# Helix packing and charge pairing in a two-helix minibinder against a LuxR-type domain

The most distinctive feature of this site is an exposed isoleucine on a target helix, with an arginine three positions before it and an aspartate immediately after. A greasy side chain thus lies between two opposite charges, and a binder must satisfy both kinds of chemistry within a very short stretch. The target is an HTH luxR-type domain-containing protein from Actinomycetes; domains of this family typically bind DNA. All structures and binding outcomes described here came from a structure prediction model, and none was measured in the laboratory.

Target sequence: MRTVAAGAAILSPAVIRRLIDHVADPLAGPRRARARERLTALTGREREVALALGRGLSNAEIGAELGMSVPTAKGHVSRLLSKLDLNNRVQVALLVHDADLPD

Starting binder sequence: SNHLSPALKAKIKRKQKKLARIFHHLERAPINNAFLQIDEEAEAGGGGDTEEELKAKKKAAAKKIRAKFKKALKYAKKELKKKLIRNA

Structure prediction before any mutation:
């Protein structure tokens, strides 16, 4: 059985619509501010993991880039999702991209 | 088309580029997971594949995933354009 449910969910119609709506939203400034506020609650290490997820890195790539084992990276990703009250990596990527929205 | 103001055309292009960047970032995870699965299957199968065969399997898997993302992006760009025009 495949363990990449998050990867399979990335292309769902609901995810695609969410991406369209986030990019098109005329309230980008408030959305940016809210996203930045949420990321402020993260530690430096947690923020590094969040940014890596925004780039689409796997747990193994996160581990290699940040100098941690794959199980440790997986744990950080899991705790990050919990802390942000998010369900999957796509939602983290959207949050990270919202925090970097232009004014 | 020619009915759109230059400002709106520029906005559409800028937003479509941002959407493309997000899609390109997101495609990396499923590609990496496919590579991992190919490596795991090769180890479980007793080492029947050569390195060249494994490289070919990975290249084909990545091509398939990228094509799927490209198709979804094309659709998403079109829908984004419609939304931006409606909101103008």

The isoleucine is I20, and its charged neighbours are R17 and D21. The starting design was an 88-residue minibinder that met the target with two helices. In its modelled complex, A76, E79 and L80 of binder helix 2 all packed on target I20, while E79 and K83 formed salt bridges with target R17 and D21. Binder helix 1 ran past target L19 and V23 towards G54, R55 and E61. Both chains have a leucine at position 19, so the owner is stated whenever it matters. Each variant below was compared with the running best at that point.

1. The first edit was K77→L, on binder helix 2, and it left predicted binding unchanged. K77 had no steady contact with the target, and L77 made none either. Exchanging a charged side chain for a greasy one probably mattered little because the position does not face the target. The starting design remained the running best.

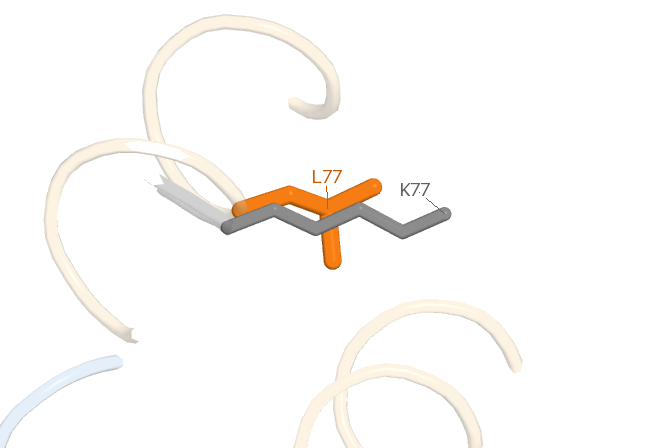
Close-up of K77→L, with the old side chain in gray and the new one in orange; no target residue is close enough to be drawn. Here and below, any dashes link polar atoms that lie close in one sampled model; only those that persist from model to model count as bonds in the text.

2. The edit L80→F, also on helix 2, made the variant far less likely to bind, by the model. L80 had packed on target I20, V23 and A24, at the heart of the greasy surface. The model could not place the phenylalanine variant with confidence, so no new contacts can be described. A plausible reason is that the larger, aromatic ring fits poorly where leucine had been accommodated. The starting design was kept.

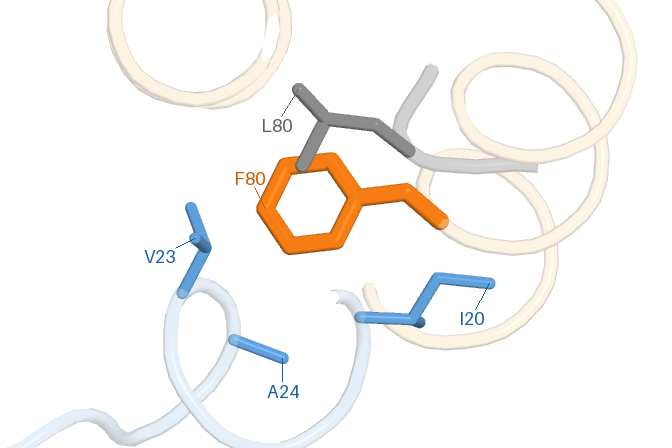
Close-up of L80→F, with target residues I20, V23 and A24.

3. With K18→M on helix 1, predicted affinity stayed level. K18 had packed on target L101, and M18 did the same, although the packing of binder H25 on target R55 disappeared. K18 had no opposite charge paired with it on the target, which may be why an uncharged side chain of similar length served equally well. The running best did not change.

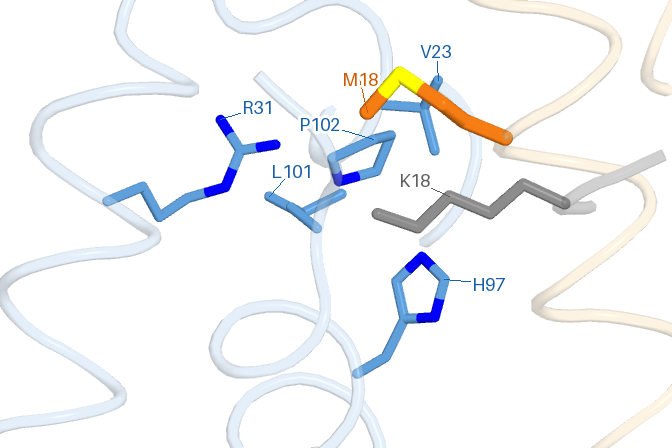
Close-up of K18→M, with target residues V23, R31, H97, L101 and P102.

4. The edit I22→P, within helix 1, underperformed the running best in silico by a large margin. I22 had packed on target H97; the proline variant gave no reliable pose from which to read contacts. Proline disrupts regular helices, so the likely damage was to the helix itself as much as to the single contact with H97. The edit was not carried forward.

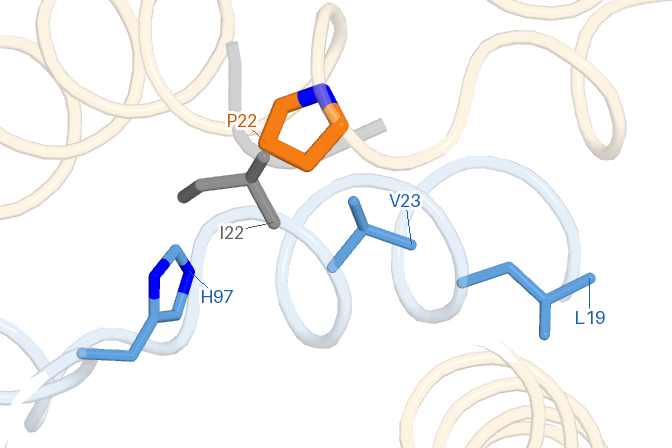
Close-up of I22→P, with target residues L19, V23 and H97.

5. Predicted binding was strongly reduced by L19→Q on helix 1. Binder L19 had packed on target L19 and V23, two greasy residues. The model gave no trustworthy placement for Q19. The inferred cause is polarity: glutamine is similar in size to leucine, but its amide is poorly suited to a hydrophobic surface. The starting design was retained.

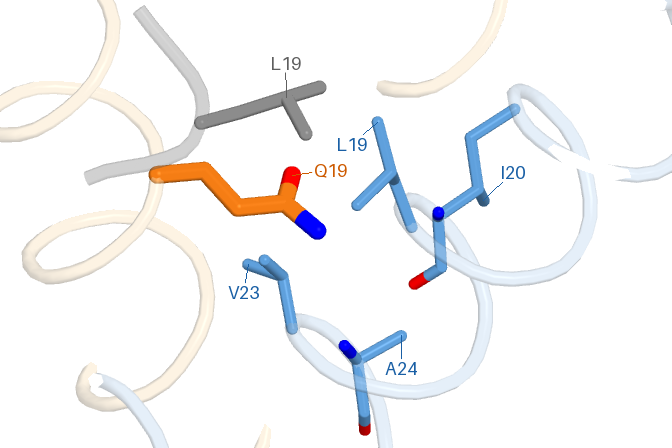
Close-up of L19→Q, the variant laid onto the earlier design's pose, with target residues L19, I20, V23 and A24.

6. Position 80 was edited again, this time L80→V, and the variant was plainly less likely to bind, by the model. The leucine being replaced still packed on target I20, V23 and A24, and once more the altered complex could not be modelled with confidence. Valine is also hydrophobic, so polarity cannot account for the drop; its smaller side chain may fill the space less well. The running best was still the starting design.

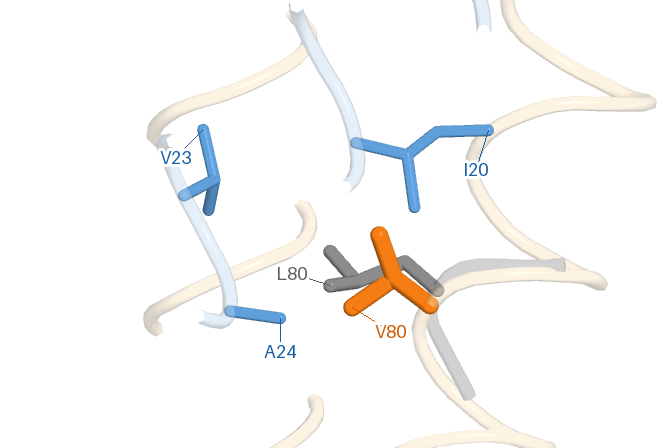
Close-up of L80→V, the variant laid onto the earlier design's pose, with target residues I20, V23 and A24.

7. The edit H24→Y on helix 1 improved predicted binding. Neither H24 nor Y24 had a steady contact with the target, so the gain cannot be traced to the new side chain directly. Elsewhere, binder I22 now packed on target L94, A29 packed on S58, and N32 formed a hydrogen bond to S58, while the packing of L26 on target I10 was lost. These shifts accompanied the improvement, but they do not establish its cause. The Y24 variant became the running best.

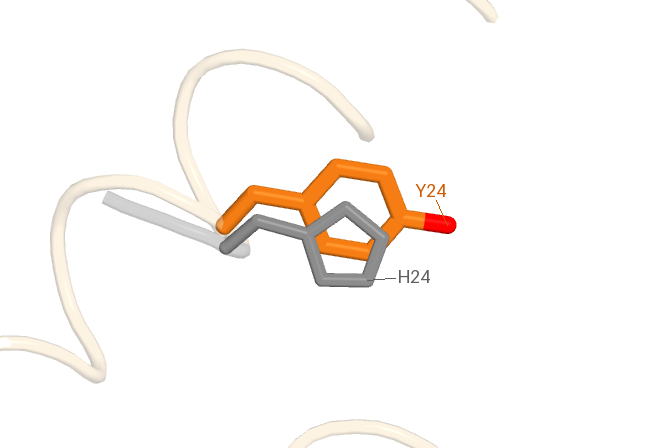
Close-up of H24→Y; no target residue is close enough to be drawn.

8. K77→L was then tried again, now in the design carrying Y24, and predicted affinity was once more essentially the same. Neither the lysine nor the leucine had a steady target contact in this background either. The result is consistent with a position outside the interface, where side-chain character has little influence on binding. The Y24 design was kept without the edit.

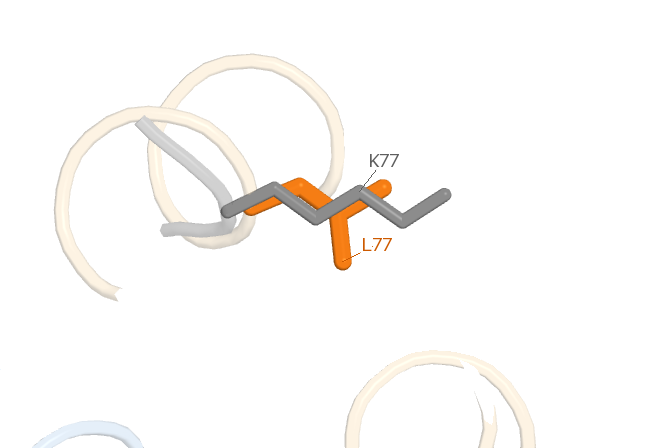
Close-up of K77→L in the Y24 design; no target residue is close enough to be drawn.

9. The edit D49→E, in the loop between the binder's helices, reduced predicted binding. Aspartate and glutamate carry the same charge and differ only in length, and neither had a steady contact with the target. The contacts therefore offer no explanation for the loss. The running best kept D49.

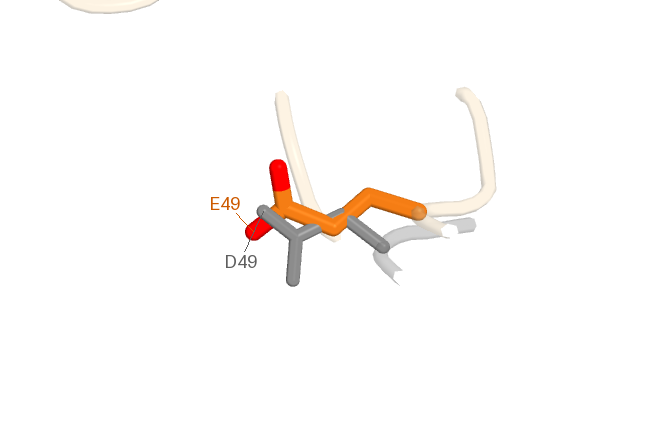
Close-up of D49→E, the old binder laid onto the new pose; no target residue is close enough to be drawn.

10. On helix 2, A76→F was far less likely to bind than the running best, by the model. A76 had packed on target I20 with its small methyl side chain. The phenylalanine variant produced no dependable pose. The probable reason is bulk: a large ring has to occupy space that alanine had left to the closely packed helices. A76 was retained.

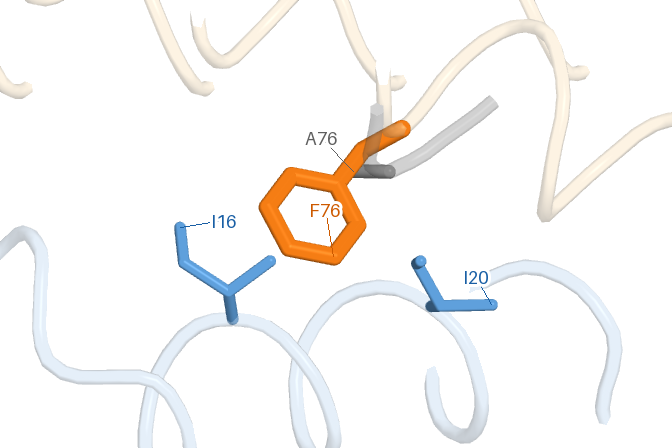
Close-up of A76→F, with target residues I16 and I20.

11. The variant with F23→D on helix 1 underperformed in silico. F23 had packed on target L19, whereas D23 had no steady contact. Binder R28 also stopped packing on target L57, and A29 on S58; an unfavourable closeness between binder K18 and target R31, both positive, disappeared as well. Replacing an aromatic side chain with a charged one beside a leucine is the simplest explanation for the predicted loss. The Y24 design remained the running best.

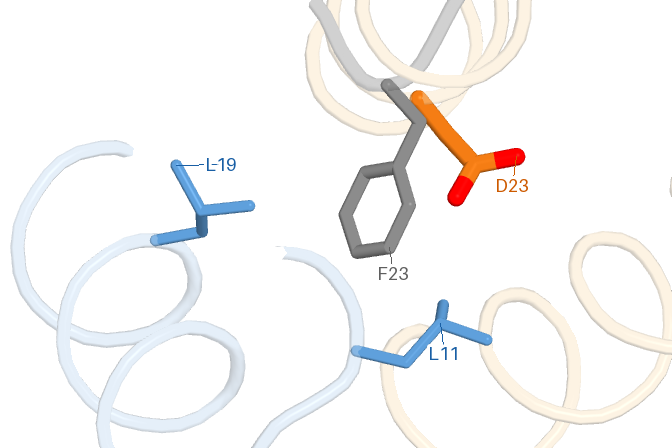
Close-up of F23→D, with target residues L11 and L19.

12. A further edit at position 80, L80→M, also lowered predicted affinity. Here the complex was modelled, and M80 packed on the same target residues as L80: I20, V23 and A24. Binder K18 gained packing on V23, and N32 gained a hydrogen bond to E61. Against that, H25 lost its hydrogen bond to the backbone of G54, R28 its packing on L57, and A29 its packing on S58. Because the local contacts were preserved, they do not explain the result, though the losses along helix 1 may have contributed. Leucine stayed in place.

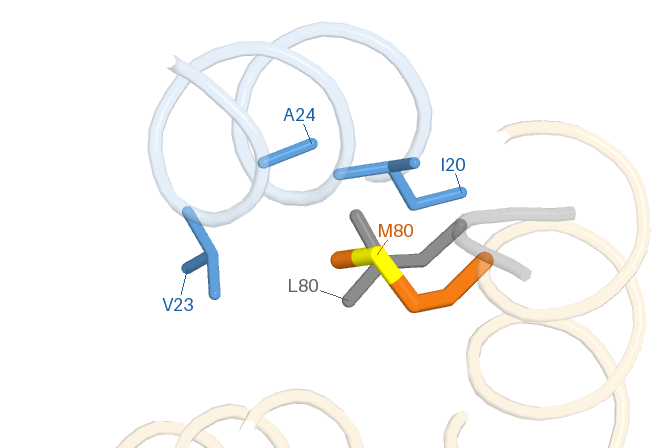
Close-up of L80→M, with target residues I20, V23 and A24.

13. The edit L26→M on helix 1 made binding less likely, by the model. L26 had packed on target V90, and M26 reached I10 and L19 as well as V90, so the local contacts actually increased. Elsewhere, binder L19 lost its packing on target V23, H25 its hydrogen bond to the backbone of G54, and N32 its hydrogen bond to S58. One reading is that these losses outweighed the extra methionine contacts. The running best was unchanged.

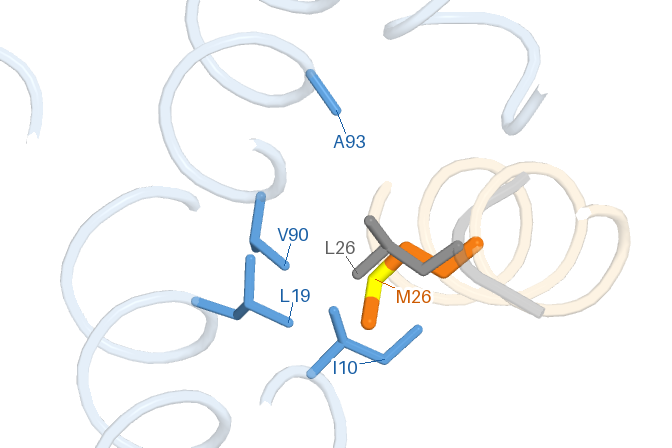
Close-up of L26→M, with target residues I10, L19, V90 and A93.

14. With P30→A on helix 1, the variant outperformed the running best in silico by a large margin. P30 had packed on target G7; A30 made only slight contact with G7 and V90, and the whole binding pose shifted. Binder K18 moved out of its unfavourable pairing with R31 and into a salt bridge with D100, while L26 gained packing on target L19 and A93. The packing of I22 on L94 and the hydrogen bond from H25 to the backbone of G54 were lost. Since alanine suits a helix far better than proline, a more regular helix 1 is a reasonable inference. The design with Y24 and A30 became the running best.

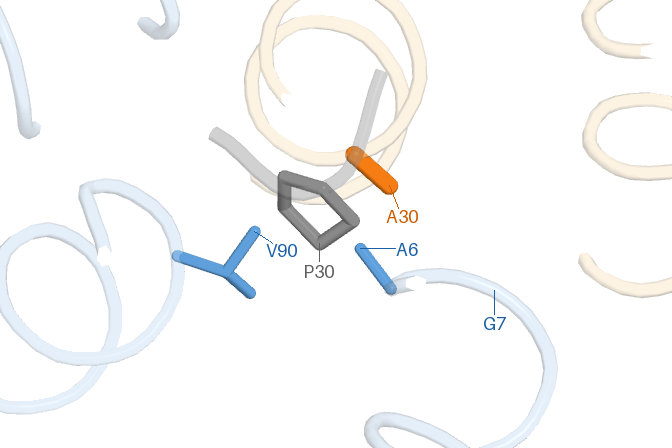
Close-up of P30→A, the old binder laid onto the new pose, with target residues A6, G7 and V90.

15. R21→I on helix 1 left predicted binding about the same. R21 had formed a salt bridge with target D103, and I21 had no steady contact to replace it. The model thus appears to assign this charge pair little weight in the overall interaction. R21 was kept in the running best.

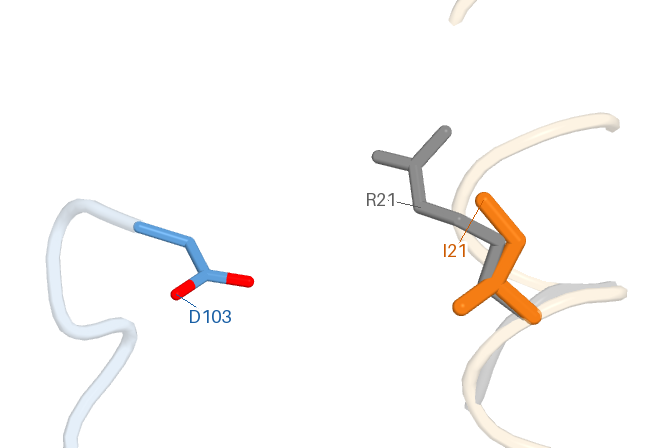
Close-up of R21→I, with target residue D103.

16. The edit A72→L, on helix 2, brought no appreciable change in predicted affinity. A72 had packed on target L11, and the larger L72 reached I16 as well. At the same time, binder L19, F23 and L26 all lost their packing on target L19. The added greasy contact may simply have been offset by these losses. The running best retained A72.

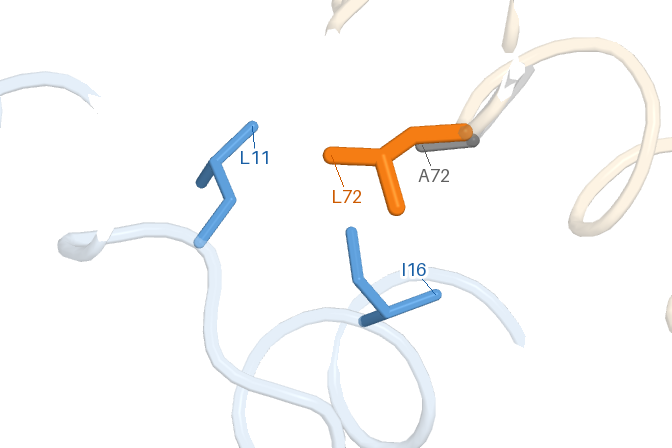
Close-up of A72→L, with target residues L11 and I16.

17. Q37→W, near the end of helix 1, performed on a par with the running best in silico. Q37 had only grazed target T3, V4, A5 and A6, and W37 made an equally marginal contact with R2. A large aromatic side chain evidently found no firm footing here, which fits the flat result. The edit was not adopted.

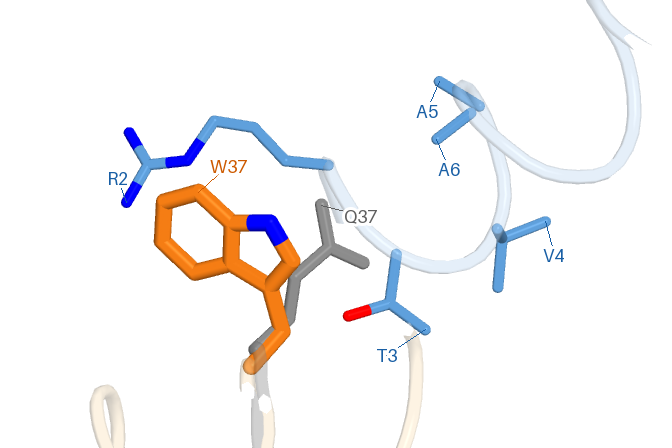
Close-up of Q37→W, with target residues R2, T3, V4, A5 and A6.

18. The edit I65→H, on helix 2, also left predicted binding essentially where it was. I65 had only a marginal contact with target G7, while H65 packed on it more definitely. Glycine has no side chain to engage, so the closer approach may have offered little. I65 was retained.

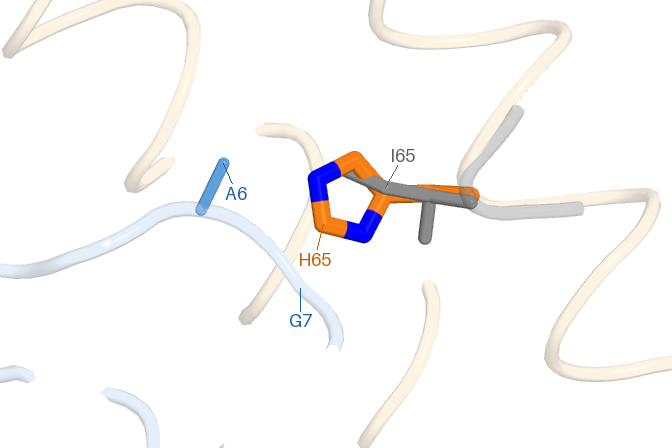
Close-up of I65→H, with target residues A6 and G7.

The best design overall was therefore the variant from paragraph 14, which differs from the starting design by H24→Y and P30→A. It was predicted to bind far better than the start, with a confidently modelled interface.

Final binder sequence: SNHLSPALKAKIKRKQKKLARIFYHLERAAINNAFLQIDEEAEAGGGGDTEEELKAKKKAAAKKIRAKFKKALKYAKKELKKKLIRNA

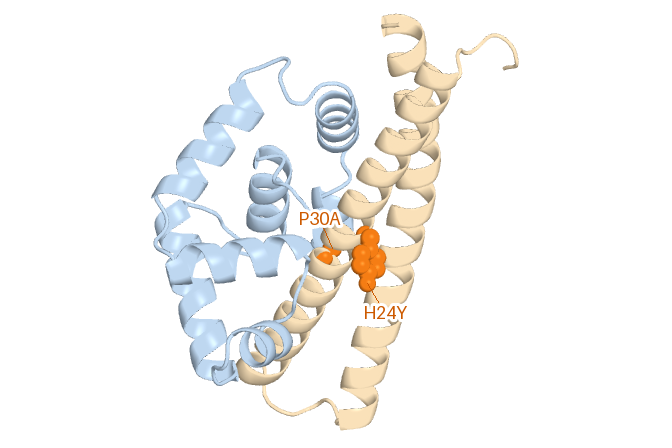
The whole final complex, with the target in pale blue, the binder in pale orange, and the side chains that differ from the start as orange spheres.

Taken together, the predictions favor a binder that presents a well-fitted greasy face to target L19, I20, V23 and A24. At binder position 80, leucine was preferred to phenylalanine, valine and methionine, so hydrophobicity alone is not enough; size and shape seem to matter too. Position 76, facing I20, calls for a small side chain, judging by the one large replacement tried. Position 19 favors a greasy residue over a polar one, and position 23 an aromatic residue over an acidic one. At position 26, leucine was preferred to methionine even though methionine touched more of the target.

Helix 1 should also remain a good helix. Proline was strongly disfavored at position 22, and its replacement by alanine at position 30 was strongly favored. Tyrosine was preferred to histidine at position 24, and aspartate to glutamate at position 49, but the contacts explain neither preference.

Around the greasy centre, the final model pairs binder E79 with target R17, K83 with D21, R28 with E61, and K18 with D100. Matching those charges is sensible, although the first three pairs were never tested by an edit, and K18 was tested only before its salt bridge appeared. The pair between R21 and D103 seemed dispensable. Positions 37, 65, 72 and 77 tolerated the changes tried, so they offer freedom rather than obvious gains. What the predictions advise against is proline within helix 1, polar or acidic side chains against the greasy surface, and bulk where helix 2 lies close to I20.